Our target is a GIY-YIG catalytic domain-containing protein from Microbacteriaceae: MNLLKESSFRPAGDIDADVPNEFGVYAIRLRVGSSLPEPFESHLASRRSRLVYLGKATSLSKRMLGNELRGRGHGTFFRSIGAVLGYRPAAGSLVGKANQYNFSFVAKDRARIVAWINAHLEVSWAIVPQTDVRAVEKALILEHLPLLNREGNPLALAELDTLRIECRTIAGGLSTSAL

We start from this 70-residue minibinder: VNLKEYGLEEPEFQHDYLHDGLKDGIPPERFEGVLNALHDEGLITDQEYAFHQADLAEAKARAEAEAKAQ

The predicted pose of the binder on its target:
Amino acid sequence: MNLLKESSFRPAGDIDADVPNEFGVYAIRLRVGSSLPEPFESHLASRRSRLVYLGKATSLSKRMLGNELRGRGHGTFFRSIGAVLGYRPAAGSLVGKANQYNFSFVAKDRARIVAWINAHLEVSWAIVPQTDVRAVEKALILEHLPLLNREGNPLALAELDTLRIECRTIAGGLSTSAL
Amino acid sequence: VNLKEYGLEEPEFQHDYLHDGLKDGIPPERFEGVLNALHDEGLITDQEYAFHQADLAEAKARAEAEAKAQ
Repeated sequence: MNLLKESSFRPAGDIDADVPNEFGVYAIRLRVGSSLPEPFESHLASRRSRLVYLGKATSLSKRMLGNELRGRGHGTFFRSIGAVLGYRPAAGSLVGKANQYNFSFVAKDRARIVAWINAHLEVSWAIVPQTDVRAVEKALILEHLPLLNREGNPLALAELDTLRIECRTIAGGLSTSAL
Repeated sequence: VNLKEYGLEEPEFQHDYLHDGLKDGIPPERFEGVLNALHDEGLITDQEYAFHQADLAEAKARAEAEAKAQ
């Protein structure tokens, strides 16, 4: 599997026609010369790689491309990177919705986040059979300790948790104390 | 489960819900209802259904273990 080979990474803006509708795993890294807001830049600088996220997908075209890189439905990575960059959803935007966990950014901010992703991130993917994809992702996260992964990552960042809770609170209009 | 009520009429929101819902704190019972509804309506394949059922089973086991610890 060539997922993390240097030659496998492509600018995030250049891939749309090539992303298959297949089960697989994907890797996202910060381009050389780009930076993240603090404290995330300092955390990344202390790592052995510029890996920001590793994910799995039942469809690379829908999950990796659509949800994560283009903000369609707002995947976990898309929500995380938007919050890291300082974006917040509109106050109360989830009020009255049955799903109180799926915050999203307003369309103008979504477009800005997509533009930033295309300018500053590179992506690689590998087709992986359904039966293997969960174990492959878990092993890669544990070995490579990507910056923004939470589950299965010994170096998961509490600062990211704080940002995501803030976004959910703003969008929900009700504090997490209502839980 | 009423998919319209959950804001899950569009495929990209369906896909996002299934990949992230349990990690984001959706209760397993609610997740199960959505997963079954999507499958029953032919909106996800048998392979996708089986894939997400593994996550659901793990979440149910964790909830059961937490209940016994109390």

The structures and outcomes here are all computed, so experiments might tell a different story.

The binder sits on two of its helices. Helix 1 presents Asp16, Asp20 and Asp24 to an arginine-rich patch made of the target's Arg63, Arg79 and Arg164. Helix 3 sets Phe51 among the target's Phe23, Lys56, Thr58, Val133 and Arg134. We compare each mutant with the incumbent, the best design so far.

## Mutant 1

We change histidine 15 to alanine, histidine 52 to tyrosine and aspartate 55 to tyrosine. His15 hydrogen-bonds to the target's Thr58 and rests on Lys62, His52 grazes Thr58, and Asp55 forms a salt bridge with Arg134.

Predicted binding deteriorates sharply, and we keep the starting design. No reliable pose emerges. Losing polar contacts on both helices may be too much, but we cannot single out a substitution.

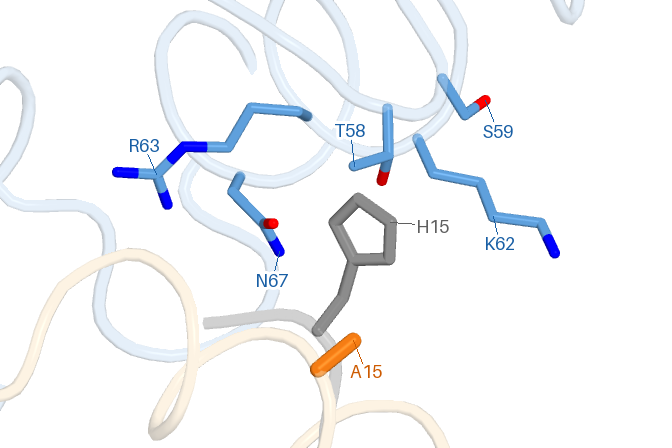
Histidine 15 to alanine near the target's Thr58 and Lys62, with the old side chain gray, the new one orange and target residues blue. Each close-up shows one of several predicted models, with close polar atoms joined by dashes; a bond that most other predictions lack is treated as absent in the text.

## Mutant 2

Next come aspartate 16 to glutamate and, away from the interface, glycine 33 to alanine. Asp16 pairs with the target's Arg63 and lies against Gly73.

The modelled complex is more stable, and this becomes the incumbent. Glu16 reaches the target's Arg79, which the binder's Asp20 gives up, and makes backbone-mediated hydrogen bonds with Asn67 and His74. Longer reach may help, or Ala33 may steady helix 2.

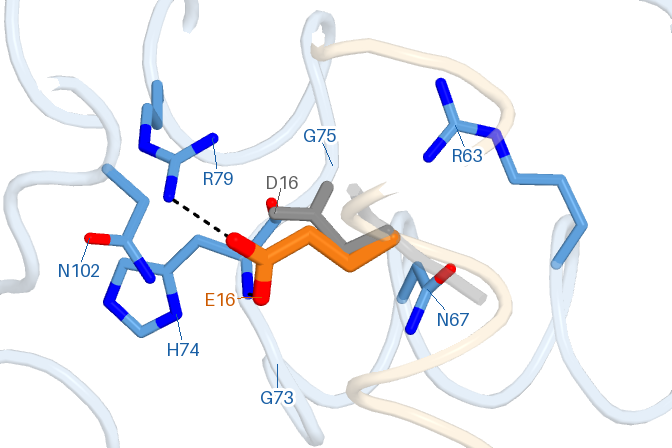
Aspartate 16 to glutamate among the target's Arg63, Asn67, His74 and Arg79.

## Mutant 3

We try histidine 19 to glutamate and phenylalanine 51 to methionine. His19 touches the target's Arg63 and hydrogen-bonds to the Thr58 backbone. Phe51 occupies the patch between the target's Phe23 and Arg134.

The binder shows a large predicted loss in affinity, so the incumbent stands. Glu19 hydrogen-bonds to Thr58, and Met51 keeps the packing but loses a backbone hydrogen bond to Arg134. Helix 1 loses its bonds to the target's Asn67, perhaps because acids at 16, 19 and 20 crowd one another.

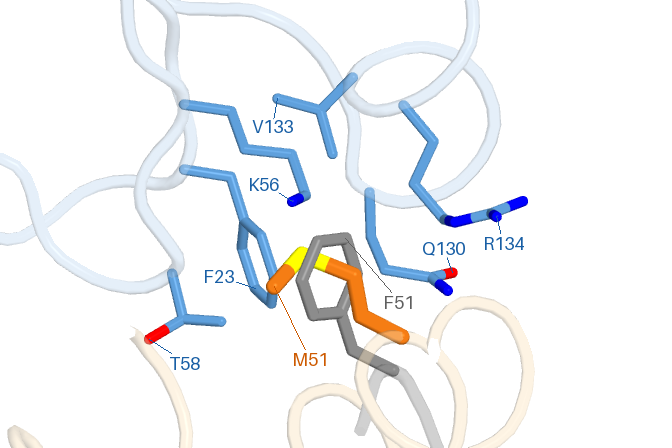
Phenylalanine 51 to methionine beside the target's Phe23, Val133 and Arg134.

## Mutant 4

Now we take glutamate 16 to aspartate and histidine 19 to aspartate. Glu16 engages the target's Asn67, His74 and Arg79, while His19 contacts Thr58 and Arg63.

Computed binding gets much worse, and we discard both. The two aspartates converge on Arg63, and position 19 lets go of Thr58. Acid crowding is again plausible, and aspartate may be too short for Thr58.

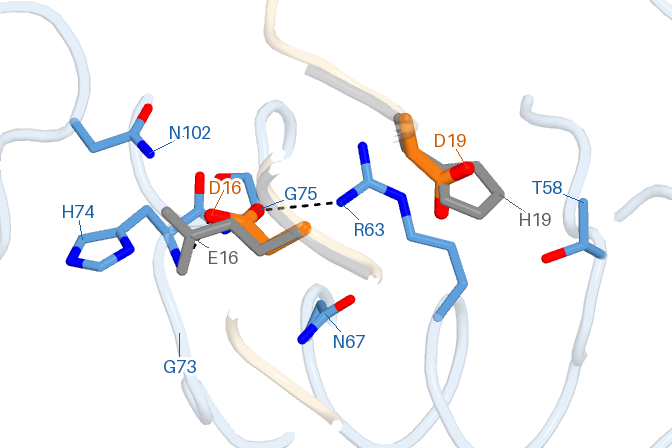
Glutamate 16 and histidine 19 to aspartate, around the target's Thr58, Arg63 and His74.

## Mutant 5

Here we have arginine 30 to phenylalanine in helix 2 and alanine 54 to arginine in helix 3. The old residues only brush the target's Ala98 and Arg134, respectively.

The pair is predicted to be detrimental to binding, and the incumbent stays. Phe30 remains peripheral, while Arg54 lies against Arg134, suggesting repulsion between positive charges.

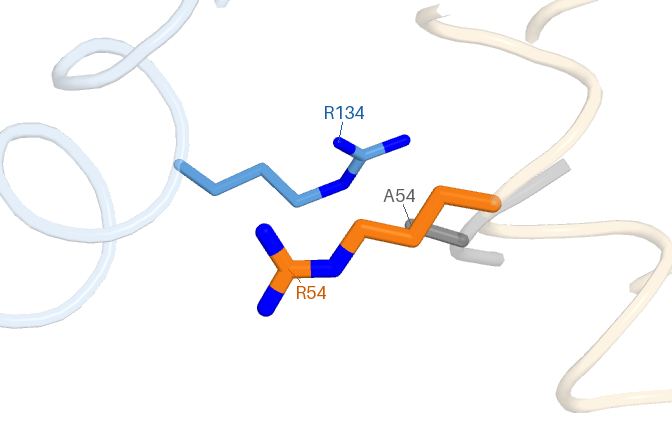
Alanine 54 to arginine next to the target's Arg134.

## Mutant 6

Within helix 3, we change glutamate 48 to leucine and histidine 52 to glutamine. Both old residues skim the target's Thr58, and Glu48 also skims Phe23.

Modelled binding deteriorates greatly, so neither is kept. Leu48 packs against Thr58, Gln52 has no lasting contact, and the binder's Glu16 loses its bridge to the target's Arg79. Removing an acid may hurt against this basic surface, though the contacts hardly explain so large a drop.

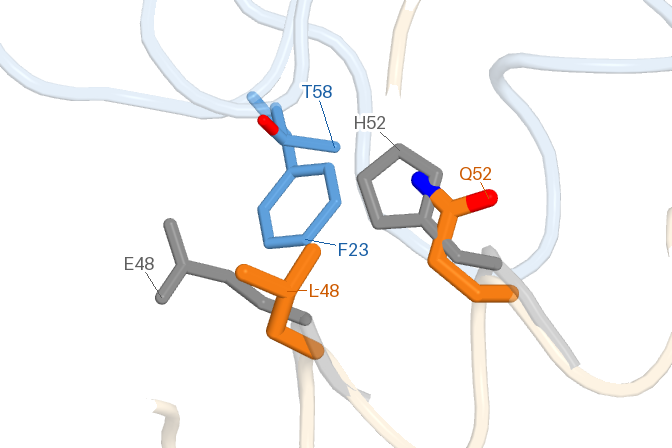
Glutamate 48 to leucine and histidine 52 to glutamine, by the target's Phe23 and Thr58.

## Mutant 7

We revisit histidine 19 to glutamate and phenylalanine 51 to methionine, adding glutamate 16 to alanine. Both His19 and Phe51 touch the target's Thr58, and Glu16 bridges to Arg79.

The complex is predicted to be more stable, and all three substitutions enter the incumbent. Ala16 keeps the backbone bond to Asn67 and the contact with Gly73. Glu19 hydrogen-bonds to Thr58 and its backbone, and Met51 adds packing against Gln130. The binder's Asp20 regains the target's Arg79, and Asp24 bonds to Asn99.

Only position 16 separates this from mutant 3, so alanine makes the difference in this background. It probably relieves crowding when position 19 is acidic.

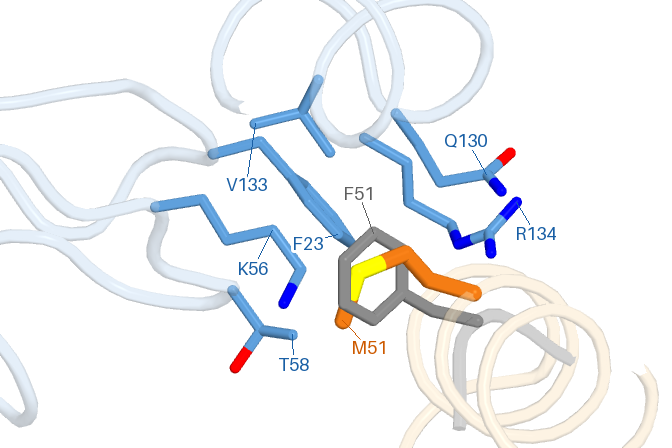
Phenylalanine 51 to methionine among the target's Lys56, Gln130, Val133 and Arg134.

## Mutant 8

At those same sites we try alanine 16 to threonine, glutamate 19 to tryptophan and methionine 51 to valine. The old residues contact the target's Gly73, Thr58 and Val133, respectively, among others.

Predicted affinity falls far below the incumbent's, and we drop the set. No trustworthy pose is found. Threonine and valine are β-branched and suit helices poorly, while tryptophan is bulky, so any could contribute.

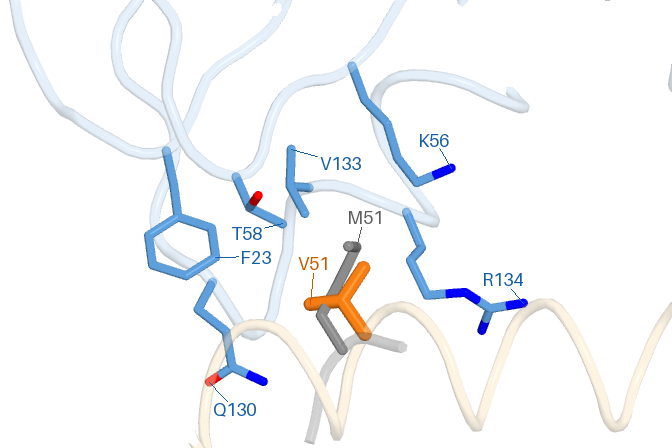
Methionine 51 to valine, with the target's Phe23, Thr58 and Val133.

## Mutant 9

Next are glutamate 19 to aspartate and isoleucine 26 to tyrosine. Glu19 bonds to the target's Thr58, and Ile26, in a loop, rests on Asn99 and Tyr101.

Binding gets much worse in the prediction, and the incumbent holds. As in mutant 4, Asp19 pairs with Arg63 and misses Thr58, which suggests that reach matters. Tyr26 bonds to Asn99 while the binder's Asp24 loses that bond, so it may share responsibility.

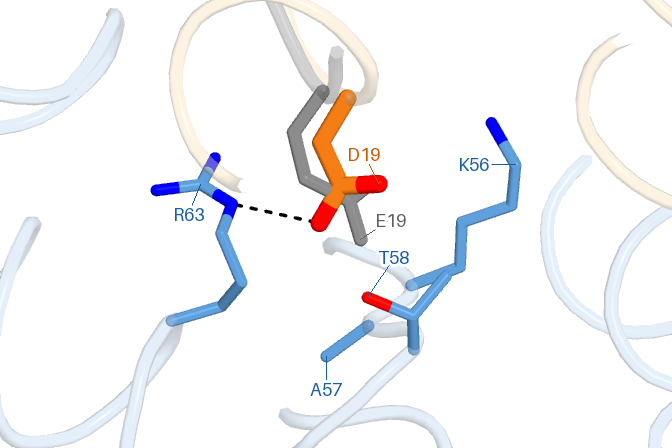
Glutamate 19 to aspartate near the target's Thr58 and Arg63.

## Mutant 10

We change phenylalanine 13 to glutamine, lysine 23 to threonine and alanine 50 to glutamate. Phe13 lies on the target's Gly73, Lys23 sits near the like-charged Arg63, and Ala50 grazes Gln130.

The combination is predicted to be about neutral for binding, and is not adopted. Gln13 comes away from the target, Thr23 touches Glu151, and Glu50 stays marginal. These positions may be tolerant, or relief from repulsion may offset lost packing.

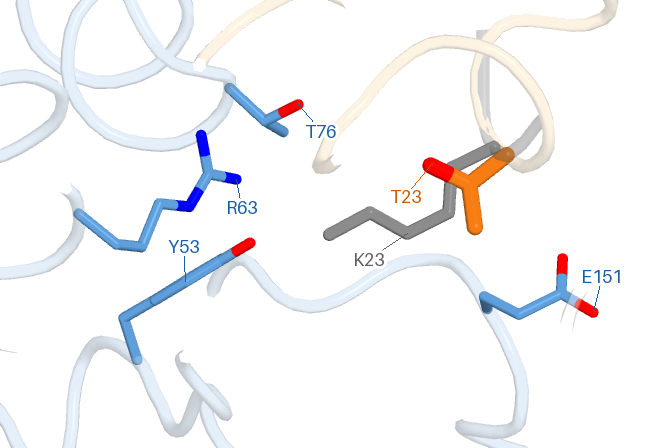
Lysine 23 to threonine, with the target's Arg63 and Glu151.

## Mutant 11

Consider tyrosine 17 to phenylalanine with alanine 50 to glycine. Tyr17 packs against the target's Ala98 and Asn99, while Ala50 just reaches Gln130.

Computed binding deteriorates heavily, and we retain the incumbent. Phe17 only brushes Asn99, and Gly50 loses contact. The binder's Asp24 and Ile26 release Asn99, and Asp20 releases Arg79. The tyrosine hydroxyl may help seat this region, although glycine could also loosen helix 3.

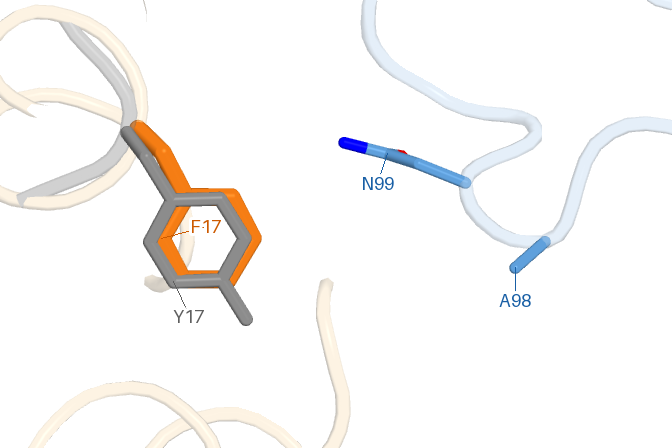
Tyrosine 17 to phenylalanine beside the target's Ala98 and Asn99.

## Mutant 12

In the binder's loops, we take tyrosine 6 to tryptophan and glycine 25 to methionine. Tyr6 rests on the target's Ala98, and Gly25 skims Tyr101.

The modelled complex is far less stable, so both are dropped. Trp6 extends to Asn99, and Met25 meets the target's Arg150, Asp161 and Ile165. The pose shifts, and the binder's Glu12 loses the target's Asn67 and Arg72. Added bulk may be displacing helix 1, or the turn may need glycine.

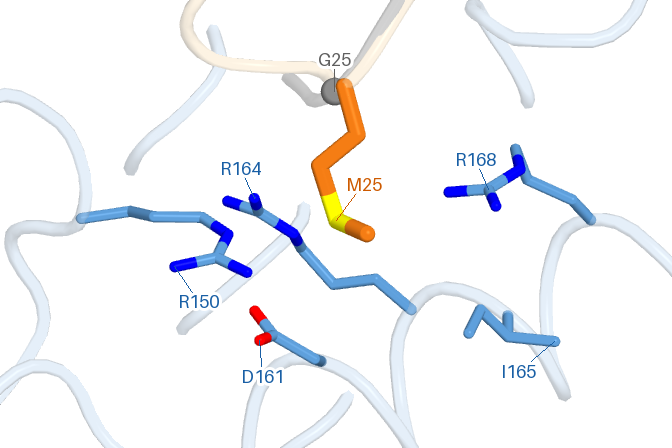
Glycine 25 to methionine near the target's Arg150, Asp161 and Ile165, with the old binder laid onto the new pose.

## Mutant 13

Now come glutamate 12 to tryptophan and glutamate 48 to leucine. Glu12 bridges to the target's Arg72 and makes a backbone bond with Asn67. Glu48 rests on Thr58.

We see a large predicted loss in affinity, and the incumbent remains. Trp12 spreads over the target's Lys62, Gly66 and Arg72, without the salt bridge. Leu48 adds Phe23, but the binder's Met51 leaves Lys56, Val133 and Arg134. Leu48 has now appeared in two losses, hinting that this site prefers an acid, though it is never tested alone.

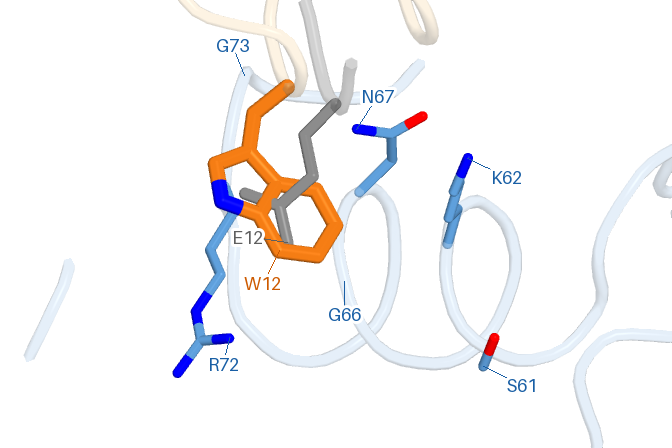
Glutamate 12 to tryptophan among the target's Lys62, Asn67 and Arg72.

## Mutant 14

We try glutamate 10 to lysine and phenylalanine 13 to glutamate. Glu10, in a loop, has no steady target contact, and Phe13 lies on the target's Gly73.

Predicted binding gets better, and this is our new incumbent. Lys10 stays clear of the target and Glu13 merely grazes Gly73, so the contacts do not explain the gain. As mutant 10 suggested, the ring seems dispensable.

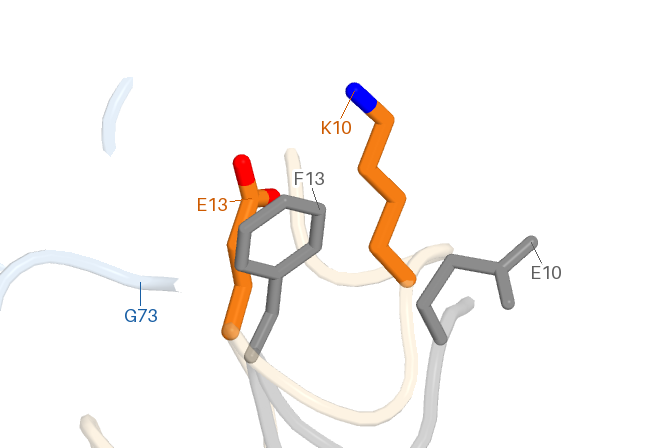
Phenylalanine 13 to glutamate and glutamate 10 to lysine, with the target's Gly73.

## Mutant 15

Here we combine alanine 16 to aspartate, tyrosine 17 to glutamine and aspartate 55 to glutamate. Ala16 contacts the target's Asn67 and Gly73, Tyr17 covers Ala98 and Asn99, and Asp55 bridges to Lys56 and Arg134.

This is predicted to be strongly detrimental, and nothing carries forward. Asp16 turns to His74, Arg79 and Asn102, and Glu55 keeps only Arg134. Gln17 loses Ala98, as do the binder's Tyr6 and Leu8. Renewed acid crowding and the missing ring are both plausible causes.

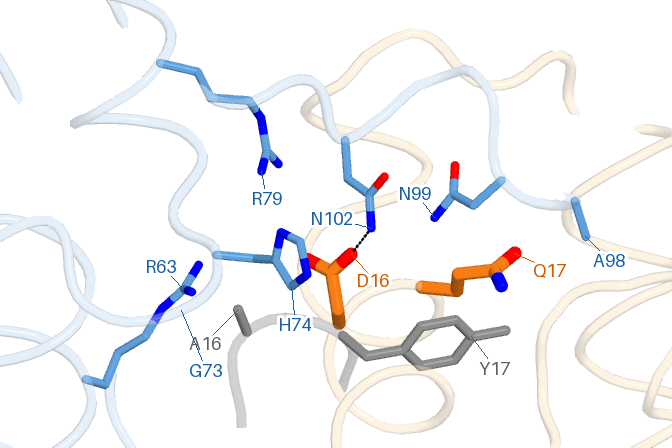
Alanine 16 to aspartate and tyrosine 17 to glutamine, near the target's His74, Arg79, Ala98 and Asn99.

## Mutant 16

We change aspartate 20 to tryptophan and aspartate 55 to asparagine. Asp20 bridges to the target's Arg63 and Arg79 and hydrogen-bonds to Thr76. Asp55 pairs with Lys56 and Arg134.

Predicted binding deteriorates severely, and the incumbent is unchanged. No dependable pose appears, probably because both helices lose a charged anchor and tryptophan crowds a polar site.

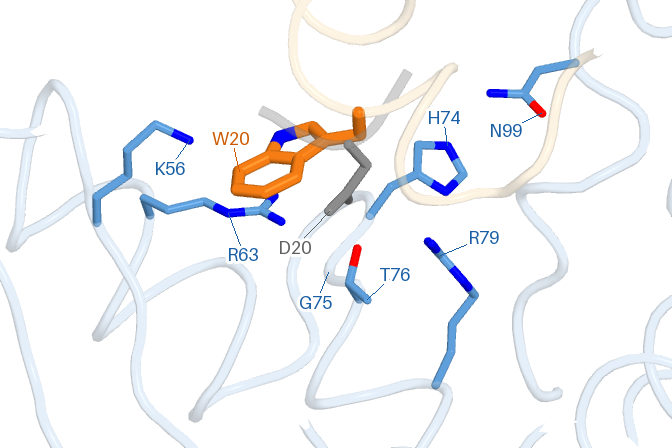
Aspartate 20 to tryptophan among the target's Arg63, Thr76 and Arg79.

## The resulting design

The best design overall is mutant 14: VNLKEYGLEKPEEQHAYLEDGLKDGIPPERFEAVLNALHDEGLITDQEYAMHQADLAEAKARAEAEAKAQ

It carries Lys10, Glu13, Ala16, Glu19, Ala33 and Met51, and is predicted to bind far better than the start, with a confidently modelled interface.

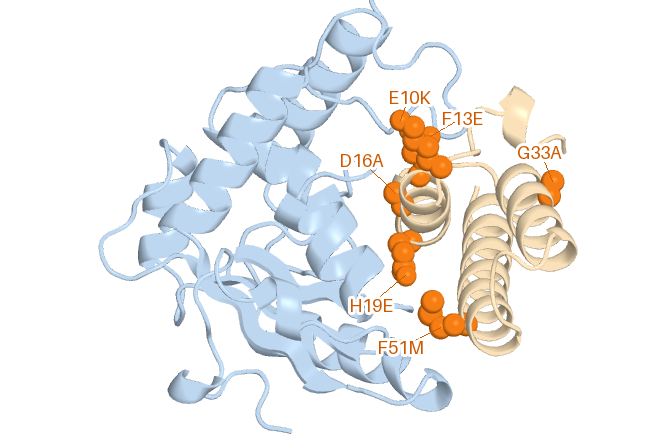
The whole final complex, with the target pale blue, the binder pale orange and side chains that differ from the start as orange spheres.

## What this target wants

The predictions favor well-placed acids against this basic surface. On helix 1, the binder's Asp20 engages the target's Arg63, Thr76 and Arg79, with Asp24 supporting it at Arg79 and Asn99. Glutamate at binder position 19 reaches the target's Thr58, and works best with a small, neutral alanine at 16. On helix 3, Asp55 pairs with the target's Lys56 and Arg134, and Glu58 with Arg134 and Lys138.

For packing, they favor the binder's Tyr17 against the target's Ala98 and Asn99, and a sizeable hydrophobic side chain at 51, methionine in the best design, against Phe23 and Val133. Binder position 13 can be polar.

They disfavor acids at both 16 and 19, aspartate at 19, a positive charge at 54, added bulk at 6 and 25, and hydrophobic replacements for the acids at 12, 20, 48 and 55. Because these substitutions come in combinations, each individual warning remains an inference.